Target, a DNA-binding PadR family transcriptional regulator from Micromonosporaceae: MSGPKLRVTPDVARLLQEFLQEPTQPRYGYDLMASTGFPSGKIYPMFAKLVAAEWLVKERENIDPAAEGRPVRHFYRINPDMIAVVRQELAALSQYIAPRPATALRPGFGHA

Starting design, a 63-residue minibinder: GIERLIREIVAYPKMPEEEAAQLLYAAAEQEAARRGDSSKRMIDRLYRRYLRMYRRAKRAARQ

Computed backbone of the complex, before any changes:
Amino acid sequence: MSGPKLRVTPDVARLLQEFLQEPTQPRYGYDLMASTGFPSGKIYPMFAKLVAAEWLVKERENIDPAAEGRPVRHFYRINPDMIAVVRQELAALSQYIAPRPATALRPGFGHA
Amino acid sequence: GIERLIREIVAYPKMPEEEAAQLLYAAAEQEAARRGDSSKRMIDRLYRRYLRMYRRAKRAARQ
Repeated sequence: MSGPKLRVTPDVARLLQEFLQEPTQPRYGYDLMASTGFPSGKIYPMFAKLVAAEWLVKERENIDPAAEGRPVRHFYRINPDMIAVVRQELAALSQYIAPRPATALRPGFGHA
Repeated sequence: GIERLIREIVAYPKMPEEEAAQLLYAAAEQEAARRGDSSKRMIDRLYRRYLRMYRRAKRAARQ
């Protein structure tokens, strides 16, 4: 159930770029919601797909939540074995989805 | 706000309960910090409130 089901949409690409900024740093989902602006109902399905494709690894805190009086945290990190694959996929996408400058899209808008 | 977060969590039922709880706790931590009181007492009070709201919303979604 891995690999061929993964579709890298622009939103997924933006999330992957967050991980690639510091690939060795585990990231907390709540913090990624803040940095990307993606709500939980959008970002958590992306995490699930990327973990299933083995592009991310999910790490569970090794604590006893009853003893700590809080829930266990889950962190996500780019799979170090997949960094080259992820970079190649993002580079290939940028050839087809390169953003156009906003000024290039304005010649008809500012004329009234 | 916390009501929107709870709706989004309930709308994605594949999210494990443990991860849902960690999001509610993180929201409680952030709200406590916003109020200028990051004590465990304040965080726990907010978290228990958010858990009750979440459980109520989850029950309503199953009906």

The site on the target includes helical residues Y30, S40, Y44 and P45, strand residues K58, R60, H74 and Y76, and loops bearing Y28 and G69 to R73. The binder meets it mainly with helix 2, alongside helix 1, the loop between them and helix 3. All structures and effects on binding here come from a model, and nothing has been measured.

Replacements are always in the binder. Each variant is made from and compared with the parent, the best design so far.

Problem. What does A26H, in helix 2, do to the starting design?

Solution. Predicted affinity falls, so the parent stays. Alanine rests against target Y28 and Y30, and histidine touches the same rings without adding a hydrogen bond. A larger polar group may be costly to accommodate without a partner, though the contacts alone do not explain the drop.

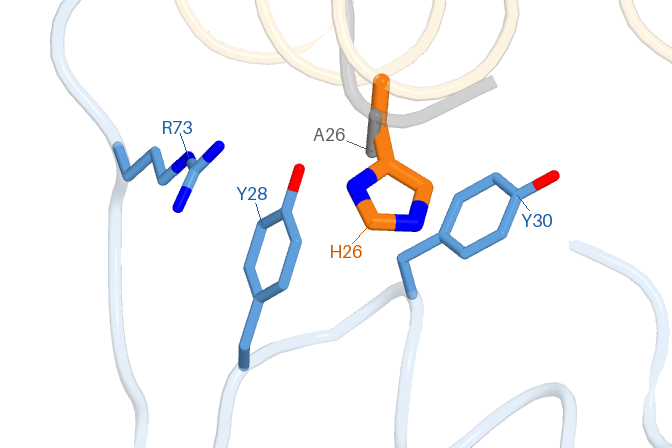
A26H beside target Y28, Y30 and R73, with the old side chain gray, the new one orange and target residues blue. Only one of the repeated predictions is pictured each time, with dashes for its possible hydrogen bonds; a bond that most other predictions lack is treated as absent in the text.

Problem. How does Y12W+E18D+A21V+Q30V compare with the parent?

Solution. It ranks about the same and is not kept. In the loop, W12 covers target Y44 and P45 as tyrosine did. In helix 2, V21 stays on target P71, and V30 trades a hydrogen bond with target Y30 for nonpolar contact. The shorter D18 keeps its bond to target H74 but loses R60 and V72. Binder L23 gains target M33, while binder E8 loses its hydrogen bonds to target S40. Gains and losses may cancel.

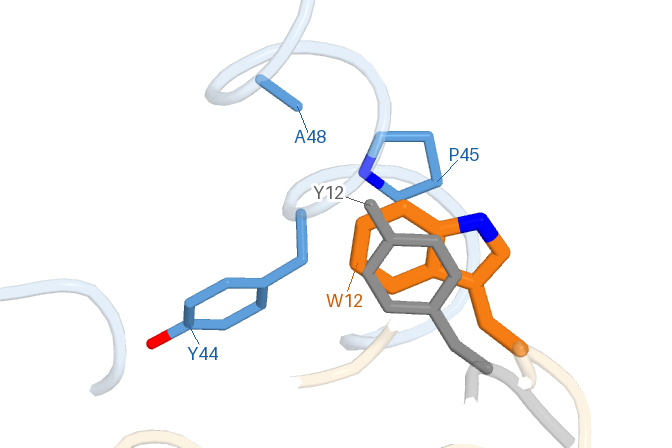
Y12W with target Y44, P45 and A48.

Problem. What follows from P16D, in the loop before helix 2?

Solution. Computed binding goes up, and this variant becomes the parent. Proline only grazes target K58, whereas aspartate forms a salt bridge with it. That charge pairing probably outweighs what slips elsewhere: binder E8's bond to the target S40 backbone, and the packing of binder E18 and E19 against target V72 and K58, respectively.

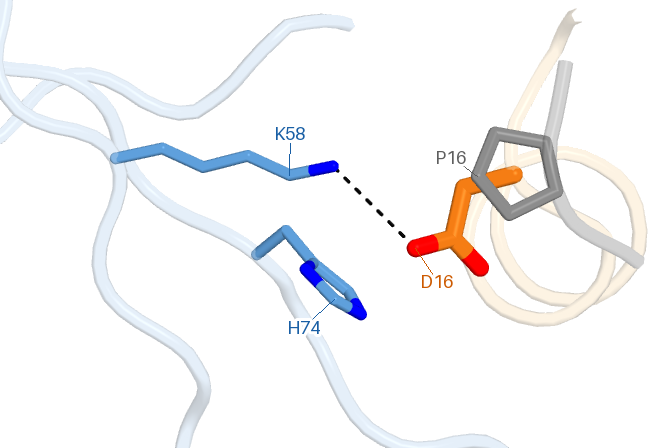
P16D with target K58 and H74.

Problem. What is the effect of I9L, in helix 1?

Solution. Predicted affinity is essentially unchanged, and the parent stays. Both isomers merely brush target S40, so little seems to depend on their shape. Binder E8 regains its bond to the target S40 backbone and binder E19 its packing with target K58, to no evident benefit.

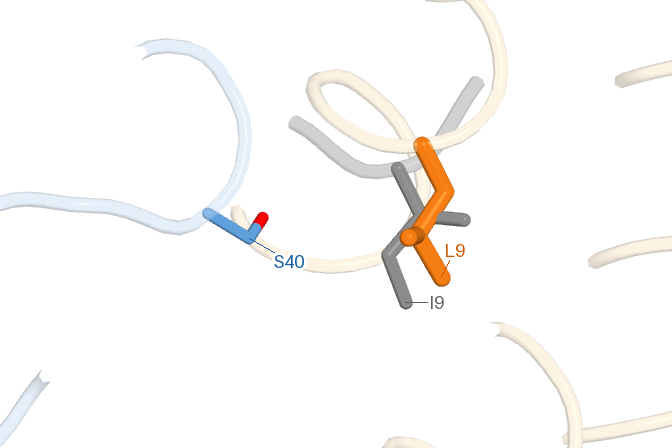
I9L with target S40.

Problem. How does E18H+Q22L+A26F+Y47G fare?

Solution. It ranks far worse, and the model cannot place it reliably. The replacements remove E18's salt bridge to target R60, Q22's hydrogen bond to target Y28, and the helix 3 ring that lies on target P71. They also put a bulky phenylalanine beside target Y30. Any of these could contribute.

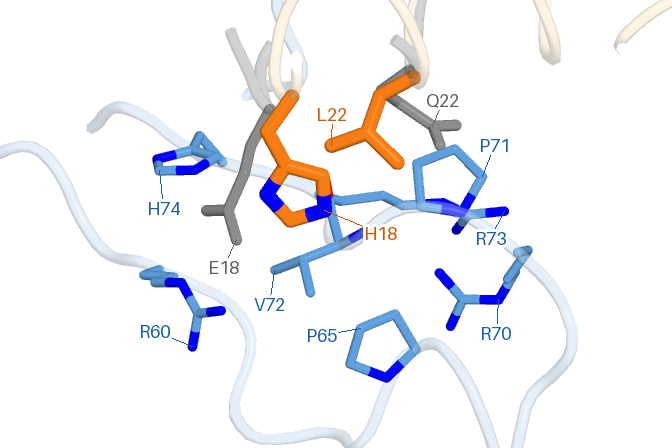
Q22L and E18H, laid onto the parent's pose, with target R60, P65, R70, P71, V72, R73 and H74.

Problem. What happens with E19F+L23I+Y25W+Y47W?

Solution. The predicted effect is strongly negative, and the binding pose becomes uncertain. In the parent, helix 2 residue E19 pairs with target K58 and hydrogen-bonds to target Y76, neither of which phenylalanine can do. The other replacements reshape L23, against target Y30 and Y44, and enlarge the rings at target P71. Lost polar bonds and crowding are both plausible causes.

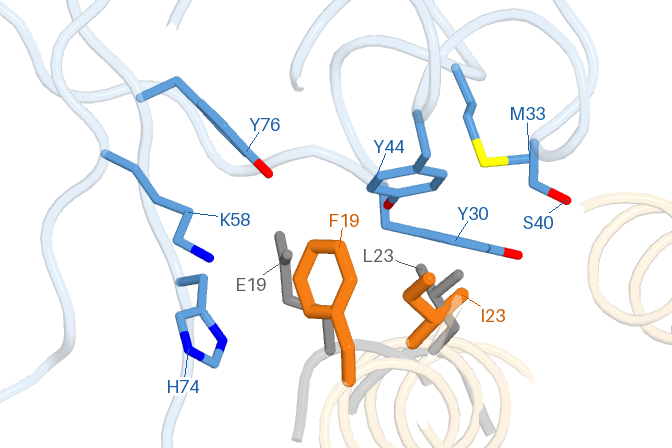
E19F and L23I with target Y30, M33, S40, Y44, K58, H74 and Y76.

Problem. What does M15T do in the loop?

Solution. It is predicted to impair binding. Methionine lies against target Y44, while the shorter, more polar threonine makes no lasting contact with the target. Binder Q30 gains packing with target Y30, but that apparently does not make up for the nonpolar contact lost.

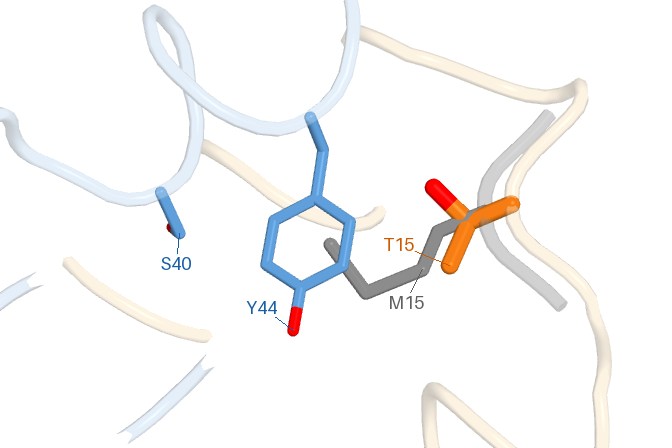
M15T with target S40 and Y44.

Problem. Where does I9L+Y12F+K14D+Q22M rank?

Solution. It ranks better, and all four replacements pass into the new parent. M22 gives up glutamine's hydrogen bond to target Y28 but spreads over target Y28, P71, V72 and R73, as suits a flexible nonpolar chain. F12 keeps target Y44 and P45 without a hydroxyl, and binder E8 gains backbone hydrogen bonds to target S40 and G41. Neither L9 nor D14 holds a steady target contact. I9L alone was neutral, but the credit cannot be divided further.

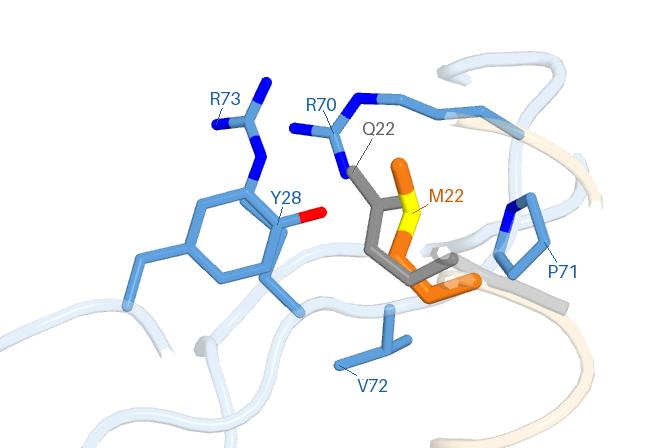
Q22M with target Y28, R70, P71, V72 and R73.

Problem. What comes of E18F, in helix 2?

Solution. Predicted affinity falls steeply, and no trustworthy pose emerges. Glutamate forms a salt bridge with target R60, hydrogen-bonds to H74 and touches V72. A large uncharged ring can make neither polar bond, which probably makes it a poor match for this patch.

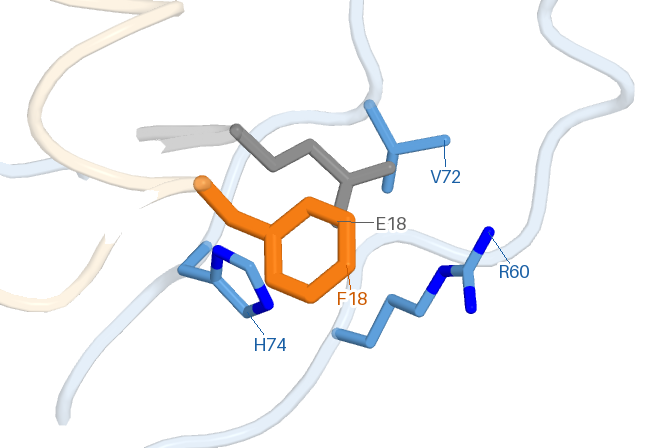
E18F with target R60, V72 and H74.

Problem. How does F12A+M22F+Y25L+Y47F compare?

Solution. Computed binding goes down sharply, leaving the pose unresolved. A12 lacks the ring that covers target Y44 and P45. The other replacements all alter side chains around target P71: position 22 becomes rigid, 25 loses its ring and 47 its hydroxyl. Disturbing both patches may be too much, but no single cause is isolated.

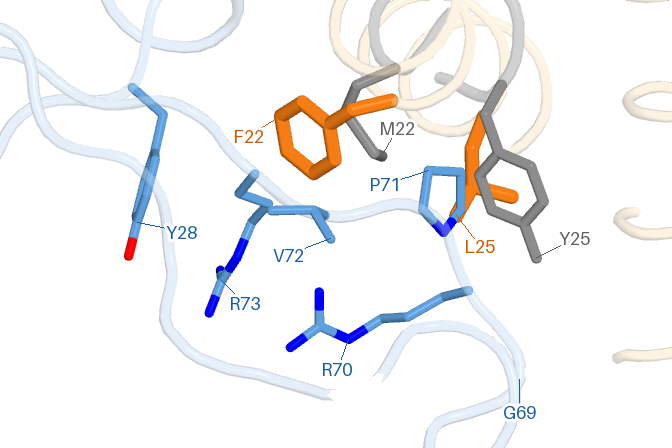
M22F and Y25L with target Y28, G69, R70, P71, V72 and R73.

Problem. What is the result of E18I?

Solution. The variant ranks far worse. Isoleucine leans on target H74, but the hydrogen bond to it, the R60 salt bridge and the V72 contact are gone. Together with E18F, this suggests that the position needs an acid. The acid may matter more than the particular bridge, since the variant containing E18D lost that bridge and held its rank.

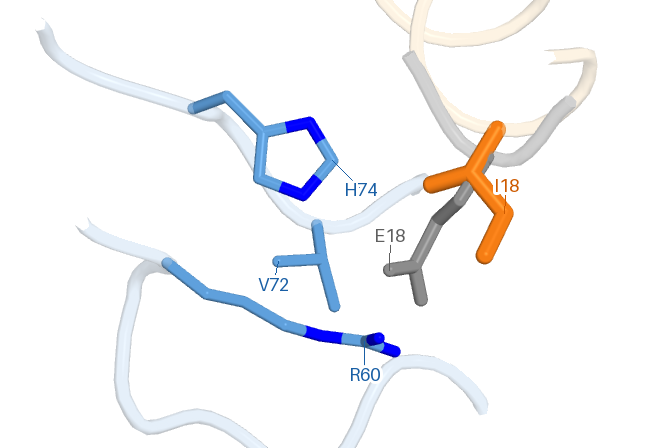
E18I with target R60, V72 and H74.

Problem. What does L23G do in helix 2?

Solution. The predicted effect is large and negative, with no dependable placement on the target. Leucine sits against target Y30 and Y44, and glycine has no side chain to fill that space. Glycine also tends to destabilize helices, so both packing and fold may suffer.

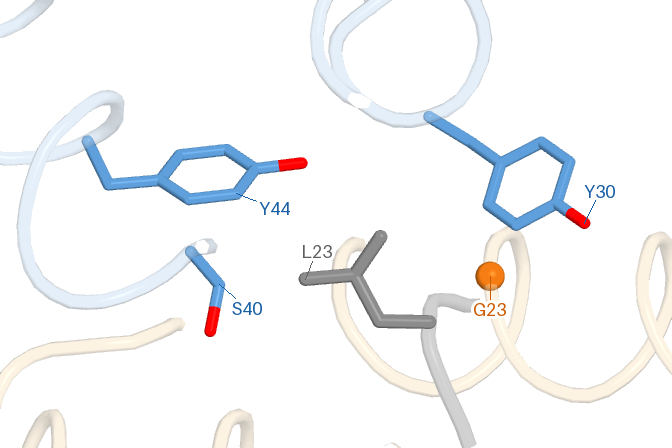
L23G with target Y30, S40 and Y44.

Problem. What does A26H do to the current parent?

Solution. Predicted affinity rises, and the replacement is carried forward. Alanine here touches only target Y30, while histidine contacts both Y28 and Y30 and hydrogen-bonds to Y28. Binder F12 gains target A48 and binder E19 packs against target K58. Binder M22 withdraws from target Y28 and V72, and binder E8 loses its bond to the target S40 backbone.

The same replacement ranked worse in the starting design, where it made no hydrogen bond and binder Q22 was bonded to target Y28. Q22M may have freed that partner, although the two backgrounds differ at other positions too.

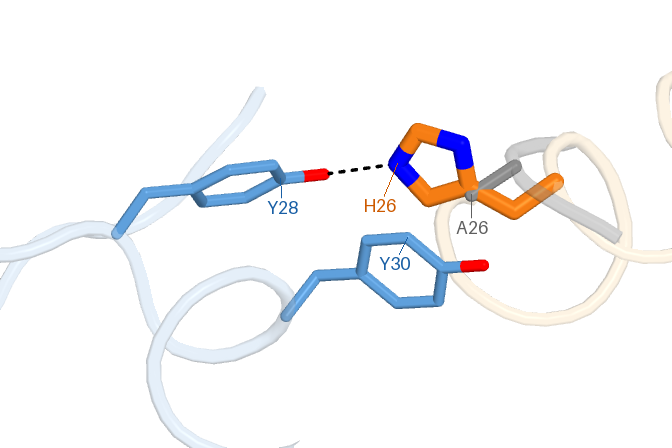
A26H with target Y28 and Y30.

Problem. How does F12R, in the loop, affect the design?

Solution. It is predicted to impair binding. Phenylalanine covers target Y44, P45 and A48, but arginine retains only P45. Binder E19 and K40 also lose packing with target K58 and G69, respectively. A flexible charged chain seems a poor substitute for a ring on this largely nonpolar patch.

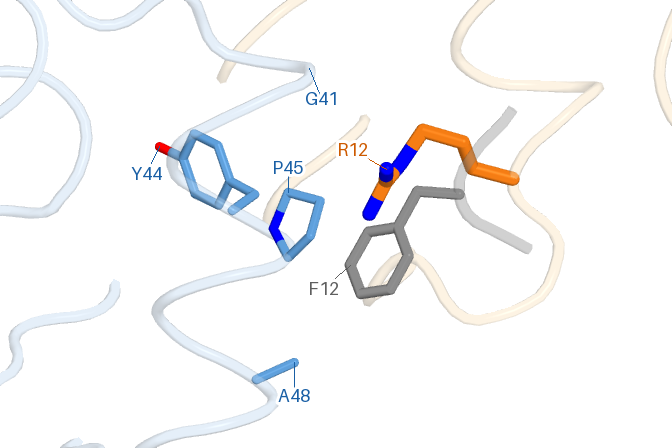
F12R with target G41, Y44, P45 and A48.

Problem. What happens with H26Y?

Solution. Computed binding goes down. Tyrosine stays against target Y30 but loses both the packing and the hydrogen bond with target Y28, and binder F12 leaves target A48. The smaller histidine ring probably puts a polar atom where Y28 can reach it in this background.

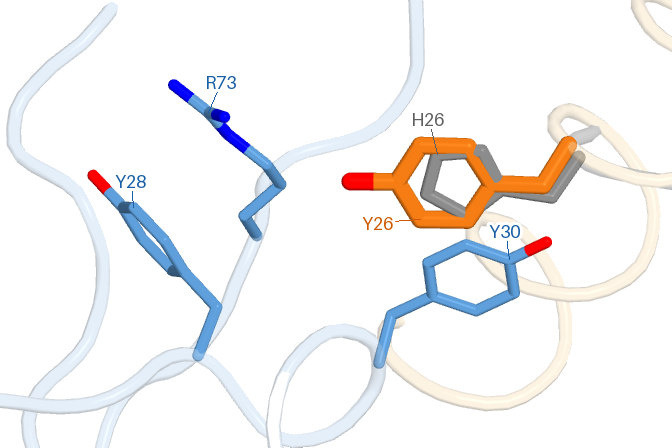
H26Y with target Y28, Y30 and R73.

Problem. Where does L5M+E8D+M15V+Q30N rank?

Solution. It ranks far worse. In helix 1, M5 skims target S40 as leucine did, while D8 touches target G41 but loses the hydrogen bonds to S40 and G41. V15 retains target Y44, but N30 no longer bonds to target Y30. Binder D16 loses its salt bridge to target K58, and binder E19 its packing with target K58 and Y76. Binder D14, E18 and M22 gain packing with target A48, R60 and R70, respectively. Shortened polar side chains may be responsible, though none is tested alone.

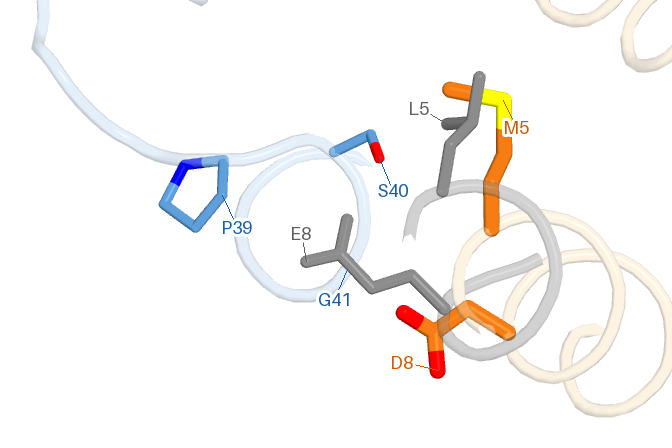
E8D and L5M with target P39, S40 and G41.

Problem. What follows from E8H+D16T+L23E+H26V?

Solution. Predicted affinity drops greatly, and the model settles on no clear pose. The variant removes the acid that bonds to target S40 and G41, an acid paired with target K58, and the histidine bonded to target Y28. It also puts a charge where leucine meets target Y30 and Y44. Each is a plausible liability, and their shares are unknown.

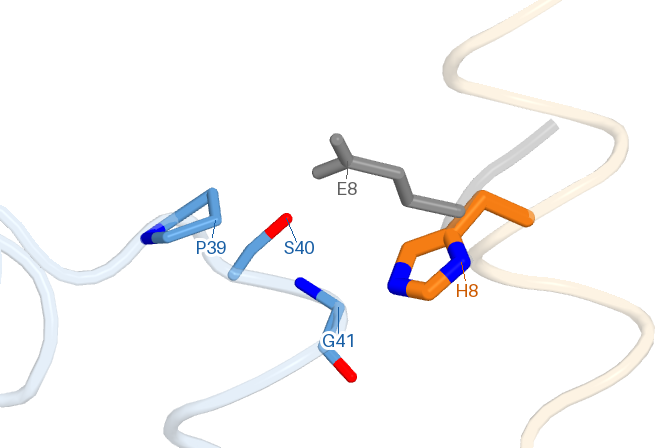
E8H with target P39, S40 and G41.

Problem. What is the effect of F12R+Q30R+D44L+M53R?

Solution. The predicted effect is negative, and the parent stays. R12 leaves target Y44, P45 and A48 for a hydrogen bond to the S40 backbone, while binder E8 loses its hold on target S40 and G41. R30 preserves the bond to target Y30, and binder M22 regains target Y28. In helix 3, L44 gains packing on target G69, while R53 has no steady target contact. F12R alone also ranked worse, so it may account for the decline.

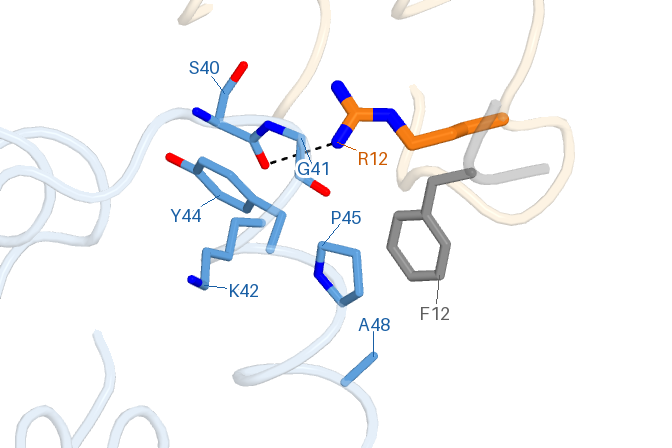
F12R with target S40, G41, K42, Y44, P45 and A48.

The best design overall carries I9L+Y12F+K14D+P16D+Q22M+A26H: GIERLIRELVAFPDMDEEEAAMLLYHAAEQEAARRGDSSKRMIDRLYRRYLRMYRRAKRAARQ

It ranks far better than the start, and its interface is predicted with confidence.

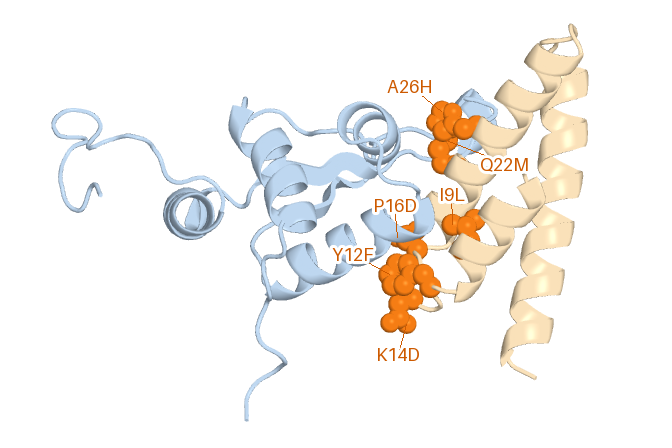
The whole final complex, with the target pale blue, the binder pale orange and side chains that differ from the start as orange spheres.

The predictions favor acids facing the target's strands: binder D16 and E19 at target K58, and binder E18 at target R60. Single replacements support 16 and 18, while the case for 19 rests on its contacts and a combined variant.

Around target Y44 they favor nonpolar side chains, with an aromatic ring at binder 12, methionine at 15 and leucine at 23, which also meets target Y30. Binder A21, M22, Y25 and Y47 cover target P71, though their separate contributions are untested. Histidine is favored at 26 when it can hydrogen-bond to target Y28, as it does in the background containing M22. Binder E8 and Q30 supply hydrogen bonds to target S40 and G41 and to target Y30, respectively, although a variant lacking those bonds held its rank.

The predictions argue against nonpolar residues at 18, glycine at 23, arginine at 12, threonine at 15 and tyrosine at 26. They also suggest judging each replacement in its own background, because the same side chain can lower predicted affinity in one parent and raise it in another.